# Editing a nanobody against a RelE family toxin

The surface this nanobody covers combines helical faces with a strand and loop near the target's N-terminus. The target is a RelE family toxin from a type II toxin-antitoxin system in Burkholderiaceae. Nothing here is measured: all structures and binding effects are computed predictions.

Target sequence: MKTCELKFHPVAKNEWYELDAEVRRQMKKKLGERLKNPHVKSARLRDMPGCFYKIKLKTVGYRLVYEVVGEDAEIVVWAIGKRERNQAYLSAKRRTDSVG

Starting nanobody: QVQLVQSGGGLVQAGGSLRLSCAASVRNFRYYELGWYRQAPGKQRELVADILGSSLTDYADSGKGRFTISRDNAKNTVYLQMNRLKPEDTAVYYCHAMEVGDGDDEAWGQGTQVTVSS

Structure prediction before any mutation:
């Protein structure tokens, strides 16, 4: 049995803990929902190779980008950032290019 | 319905350590957010630490740097390692499990007393 693991790119983990406590609480709730149902068609990021999705916190203007990896739906958080200038998407794209 | 059984706790001198354990009776333990709460006499129950997934943790300021939450999905068990205990850590500690997403399964453990003497 492969678990639906929740992993963070190291820089994304730093971004998570830098969030204001209320923003982190809201994002955690959404991330929990995705842990159970990770493939959300309306949230798909089609311009990235692989199964990448976004979570948006509309009221606070933050986004999180994650990838679903493998048949057992491992979730890897690649970037978190403000909505402005598509920061989370661009950060995720840079980081996935340096996958070790 | 998830059921939680706690173990650990007891009396310890200030500066000492305790490890609390909480075993869950579920098939899909990985889909539960786990947490530890405490309630001292005359106070409201407060969050001590929680964990989502394998490693996404949050800690209350009162225990940050001294307490560590962890989980072992193979044993359906969540732990709270408490180091450098202080008398103000004296409380009844409860484990908590909440199903993620739009599920509504939730449970509390029976509670265990932690008493820190000076």
């Amino acid at each position: 049995m492969k678990t639906c693991e929740l992993k963070f790119h190291p820089v994304a983990k730093n971004e998570w803990y830098e969030l204001d406590a209320e923003v982190r609480r809201q994002m955690k709730k959404k991330l929990g929902e995705r842990l159970k149902n990770p493939h959300v068609k309306s949230a798909r990021l089609r311009d990235m190779p692989g199964c990448f999705y976004k979570i948006k916190l509309k009221t606070v203007g933050y986004r999180l980008v994650y990838e679903v990896v493998g048949e057992d739906a491992e979730i890897v958080v690649w970037a978190i950032g403000k909505r402005e200038r598509n920061q989370a998407y661009l950060s995720a794209k840079r980081r996935t290019d340096s996958v070790g | 319905q998830v059921q939680l059984v706690q173990s650990g706790g007891g009396l310890v001198q200030a500066g000492g350590s305790l490890r609390l354990s909480c075993a869950a009776s579920v098939r899909n333990f990985r889909y539960y957010e786990l947490g530890w709460y405490r309630q001292a006499p005359g106070k409201q129950r407060e969050l001590v630490a929680d964990i989502l997934g394998s490693s996404l943790t949050d800690y209350a300021d009162s225990g940050k740097g001294r307490f560590t939450i962890s989980r072992d999905n193979a044993k359906n068990t969540v732990y709270l390692q408490m180091n450098r205990l202080k008398p103000e850590d004296t409380a009844v500690y409860y484990c908590h499990a909440m199903e993620v997403g739009d599920g509504d399964d939730e449970a509390w453990g029976q509670g265990t007393q932690v008493t820190v003497s000076s």

Numbering runs sequentially along each chain, not by an antibody scheme. Each variant edits the binder and is compared with the baseline, the best design so far.

## 1. What does Arg30→Ser do?

Predicted affinity stays about the same. Neither the starting design nor this CDR1 variant has a reliable binding pose, so there are no contacts to compare. The baseline keeps Arg30.

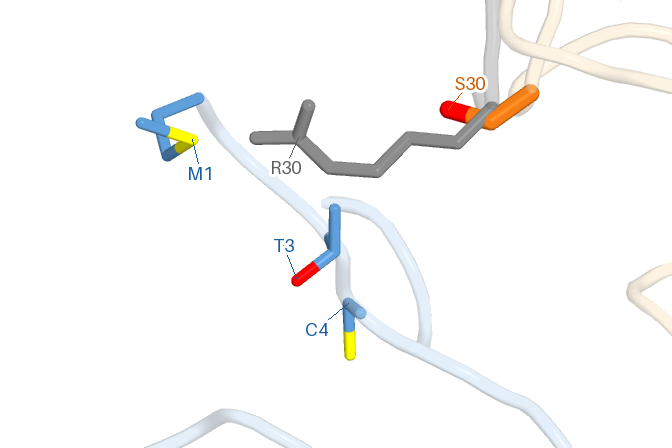
Arg30→Ser near target Met1, Thr3 and Cys4, with the old side chain gray, the new one orange and target residues blue. Only one of the repeated predictions is pictured each time, with dashes for its possible hydrogen bonds; a bond that most other predictions lack is treated as absent in the text.

## 2. What happens with Ser55→Asn?

Predicted affinity increases, and this variant becomes the baseline. A well-defined pose emerges, with Asn55 in CDR2 resting against target Lys7 and Lys13. Its side chain hydrogen-bonds to the backbone of target Phe8, and its own backbone bonds to Lys13. The amide plausibly reaches a partner that the shorter serine cannot.

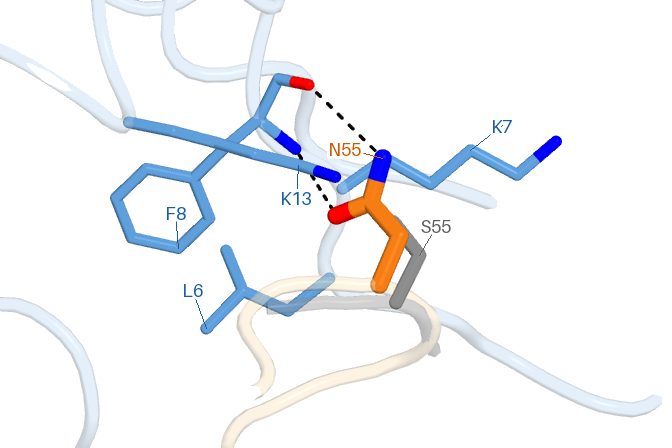
Ser55→Asn near target Leu6, Lys7, Phe8 and Lys13, with the old binder overlaid on the new pose.

## 3. How do Asp50→Glu and Glu99→Tyr fare together?

The pair decreases predicted affinity and is dropped. In CDR2, Asp50 grazes target Tyr17, whereas Glu50 has no consistent partner. In CDR3, Glu99 only brushes target Lys36, while Tyr99 lies against it and forms a hydrogen bond. These contacts do not explain the decline, and neither edit is tested alone.

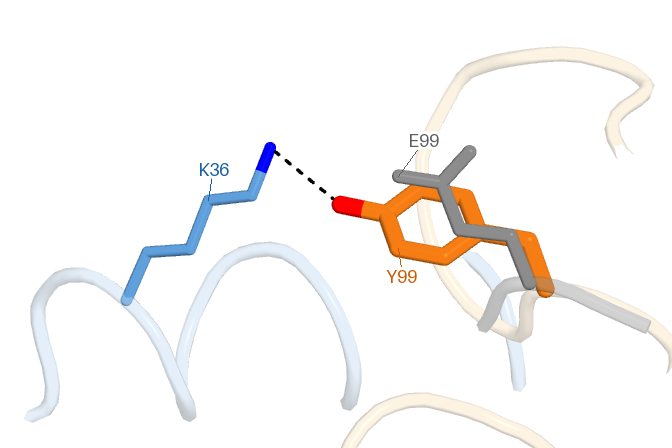
Glu99→Tyr beside target Lys36.

## 4. What about Arg30→Phe with Asn55→Phe?

Predicted affinity decreases sharply, and no reliable pose remains. Arg30 has only a marginal contact with target Cys4 to lose, but Asn55 bonds to the target backbone, which a phenylalanine side chain cannot do. That is a plausible cause, though the edits cannot be separated. Both are discarded.

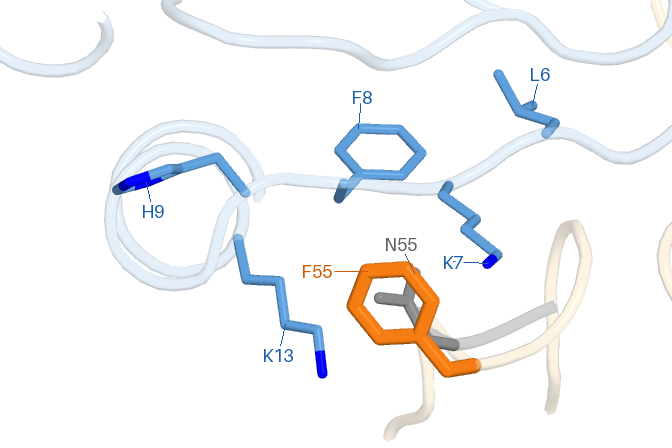
Asn55→Phe overlaid on the baseline pose, near target Leu6, Lys7, Phe8, His9 and Lys13.

## 5. What does Leu56→Val change?

It decreases predicted affinity, so Leu56 stays in CDR2. Both side chains sit against target Phe8, Lys13, Trp16 and Tyr17, a largely aromatic patch. With valine, however, binder Asn55 stops packing against target Lys13, and binder Asp58 leaves target Tyr17. The shorter side chain may seat the loop less well.

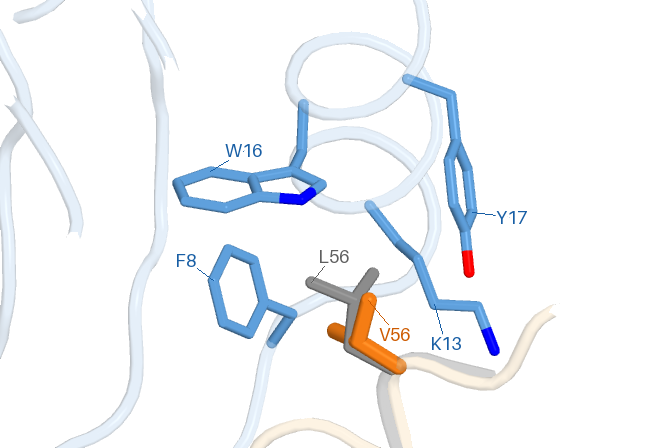
Leu56→Val among target Phe8, Lys13, Trp16 and Tyr17.

## 6. How does Leu56→Gly fare?

A large decrease in predicted affinity rules it out, and the pose becomes uncertain. Glycine has no side chain to replace leucine's against the target's aromatic patch. It probably leaves that surface uncovered and may also loosen the loop.

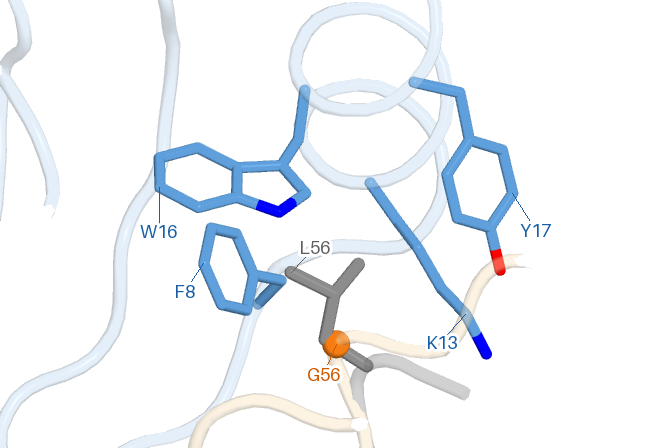
Leu56→Gly beside target Phe8, Lys13, Trp16 and Tyr17.

## 7. What comes of Asn55→Asp with Leu56→Ser?

Predicted affinity decreases steeply, with no dependable pose, and the baseline stands. Aspartate lacks the hydrogen-bond donor that Asn55 can offer target Phe8's backbone, while serine is small and polar where Leu56 meets aromatic rings. Either change could be responsible.

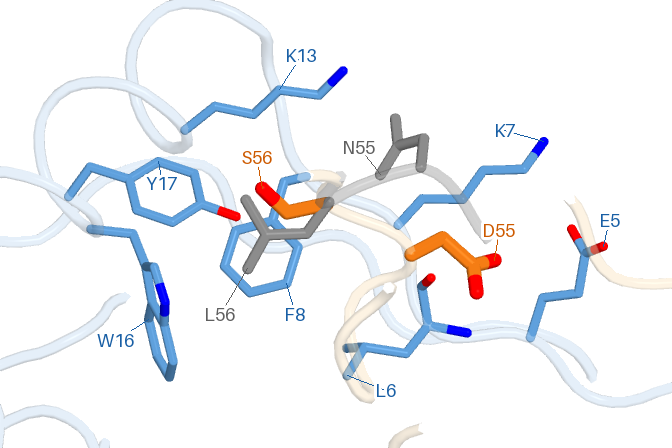
Asn55→Asp and Leu56→Ser overlaid on the baseline pose, near target Glu5 through Phe8, Lys13, Trp16 and Tyr17.

## 8. What is the effect of Glu33→His?

Predicted affinity decreases greatly, so the binder keeps Glu33. This CDR1 residue forms a salt bridge with target Lys28, whereas the histidine variant has no trustworthy pose. Histidine carries no negative charge, which suggests that the charge pairing helps hold the binder in place.

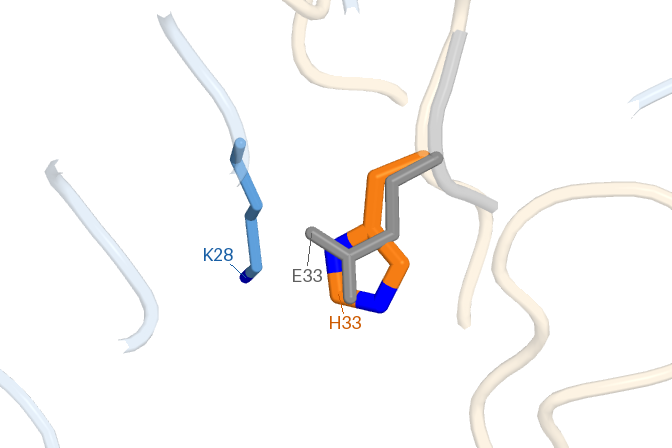
Glu33→His overlaid on the baseline pose, beside target Lys28.

## 9. Where does Tyr31→Phe lead?

Predicted affinity is essentially unchanged, and Tyr31 stays. Either ring in CDR1 lies against target Leu35 and Lys36. In this baseline, the ring appears to matter more than the hydroxyl.

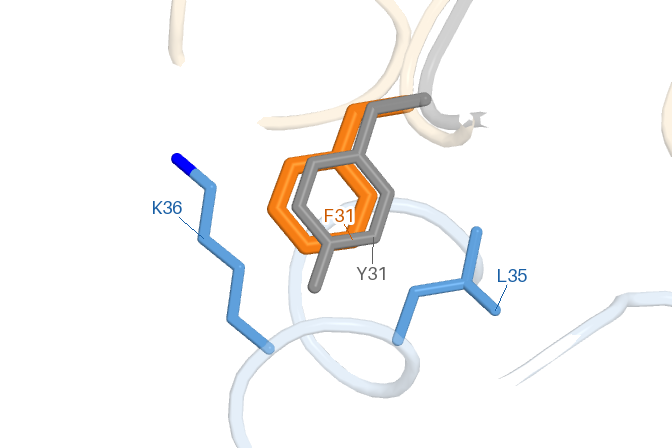
Tyr31→Phe beside target Leu35 and Lys36.

## 10. What happens with Arg30→Asp and Leu56→Thr?

Together they bring a large decrease in predicted affinity and are set aside. No reliable pose survives. Arg30 only skims target Cys4, whereas Leu56 covers the aromatic patch. A shorter, more polar threonine fits the pattern of earlier losses at 56, but Asp30 may contribute too.

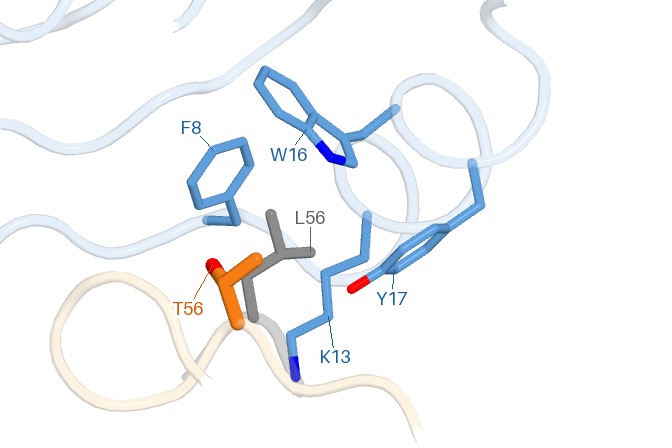
Leu56→Thr overlaid on the baseline pose, near target Phe8, Lys13, Trp16 and Tyr17.

## 11. How do Asn55→Gly and Gly101→Thr fare?

Predicted affinity again decreases sharply, leaving the pose unresolved and the baseline unchanged. Gly55 removes the amide that bonds to target Phe8's backbone. Thr101 adds a branched side chain in CDR3, where glycine lightly contacts target Lys28, Lys29 and Gly32. Their separate effects are unknown.

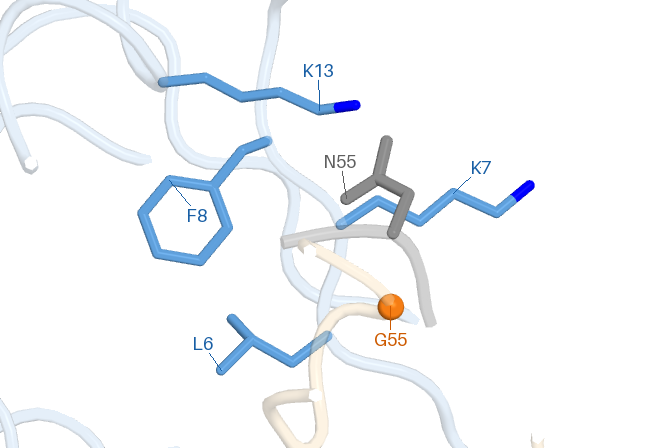
Asn55→Gly overlaid on the baseline pose, near target Leu6, Lys7, Phe8 and Lys13.

## 12. What does Arg30→Ser do on the current baseline?

Predicted affinity increases, and Ser30 joins Asn55 in the baseline. Where arginine grazes target Cys4, serine hydrogen-bonds to its backbone. Binder Tyr31 also gains a bond to target Leu35's backbone, and Asn55 now packs against target Phe8. The same edit is neutral in variant 1, so its benefit seems to depend on the pose established with Asn55.

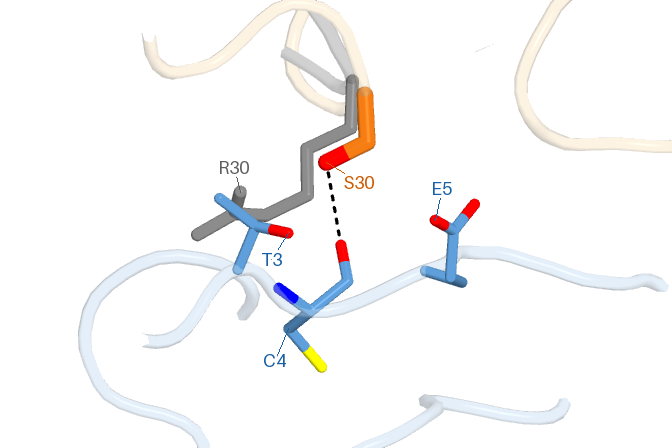
Arg30→Ser near target Thr3, Cys4 and Glu5.

## 13. What comes of Leu56→Asn?

The result is a large decrease in predicted affinity, and leucine stays. Asn56 still meets target Phe8 and Lys13, but loses contact with Trp16 and swaps packing against Tyr17 for a hydrogen bond. Binder Asn55 also stops packing against target Lys13. One polar bond apparently cannot replace leucine's hydrophobic coverage.

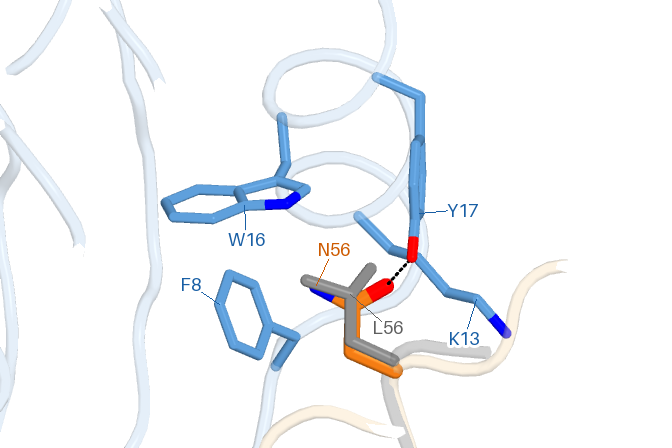
Leu56→Asn among target Phe8, Lys13, Trp16 and Tyr17.

## 14. How about Asn55→Glu?

Predicted affinity decreases substantially, so Asn55 is retained. Glu55 keeps contact with target Lys7 and a bond to Phe8's backbone. It gains a salt bridge to target Lys13, but loses the backbone bond to that residue and the packing against it and Phe8.

Elsewhere, binder Asp50 pairs with target Lys28, and binder Leu52 and Leu56 reach target Leu35 and Leu6, respectively. However, binder Ser30 and Tyr31 lose their bonds to the target backbone, and Tyr31 leaves Leu35. The longer side chain may shift the binder at CDR1's expense.

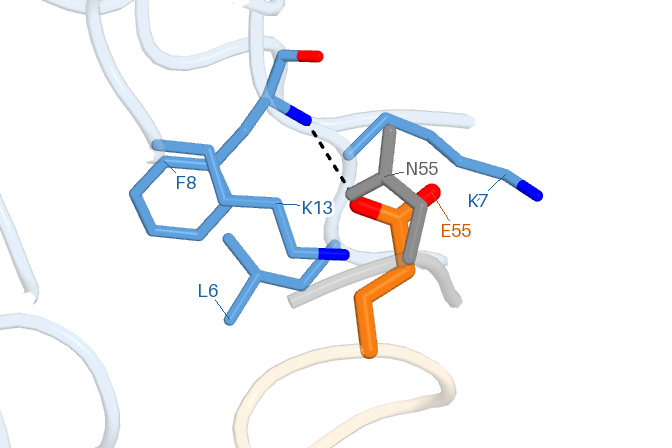
Asn55→Glu near target Leu6, Lys7, Phe8 and Lys13.

## 15. What happens with Val100→Leu and Gly101→Ser?

Predicted affinity increases, and both CDR3 edits enter the baseline. Leu100 keeps valine's contact with target Gly32 and also reaches target Lys28. Ser101 gives up glycine's backbone bond to Lys28, instead resting on target Gly32 and Glu33 and hydrogen-bonding to Lys36. Binder Asp102 also no longer sits near the like-charged target Glu33. Broader packing and less repulsion could both help, but neither edit can be credited alone.

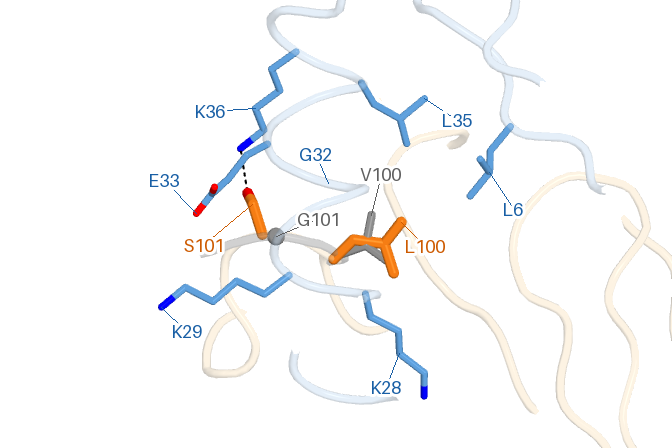
Val100→Leu and Gly101→Ser near target Leu6, Lys28, Lys29, Gly32, Glu33, Leu35 and Lys36.

## 16. What does Asp58→Glu change?

Predicted affinity holds roughly level, and Asp58 stays in CDR2. Aspartate just brushes target Arg24, while the longer glutamate forms a salt bridge with it and leans on target Tyr17. Binder Leu52 also gains contact with target Lys28. The contacts do not explain why no benefit follows.

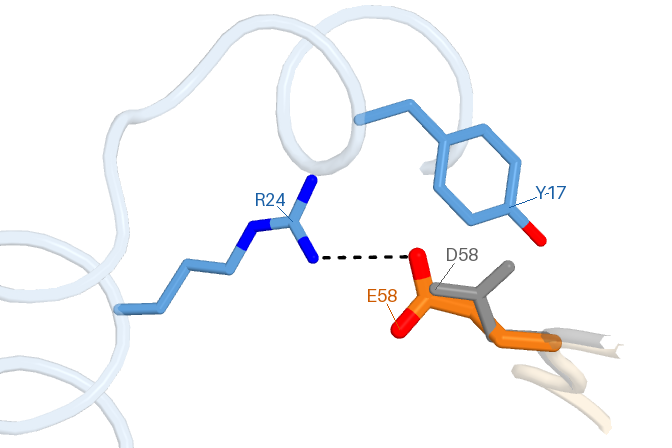
Asp58→Glu beside target Tyr17 and Arg24.

## What does this target want from a binder?

The best design is variant 15, carrying Arg30→Ser, Ser55→Asn, Val100→Leu and Gly101→Ser. Its modelled interface is well defined, and its predicted affinity is far above the starting design's.

Final nanobody: QVQLVQSGGGLVQAGGSLRLSCAASVRNFSYYELGWYRQAPGKQRELVADILGSNLTDYADSGKGRFTISRDNAKNTVYLQMNRLKPEDTAVYYCHAMELSDGDDEAWGQGTQVTVSS

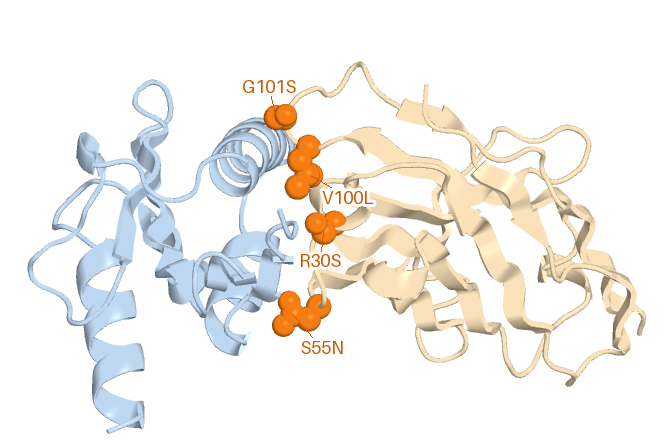
The final complex, with the target pale blue, the binder pale orange and side chains that differ from the start as orange spheres.

In CDR2, the predictions favor leucine at 56 to cover target Phe8, Trp16 and Tyr17, and asparagine at 55 to bond to the target backbone. Binder Leu52 extends the hydrophobic contact and Ser54 bonds to target Leu6's backbone, though neither is tested by an edit.

In CDR1, they favor a small hydrogen-bonding serine at 30 beside target Thr3 and Cys4, a ring at 31 against target Leu35 and Lys36, and a negative charge at 33 facing target Lys28. In CDR3, they favor Leu100 and Ser101 together along the target helix around Gly32, with binder Glu99 pairing with target Lys36.

The predictions argue against smaller or polar residues at binder position 56, replacing Asn55, or removing the binder's charge at 33. They also caution against adding salt bridges for their own sake, since those formed by Glu55 and Glu58 bring no predicted gain.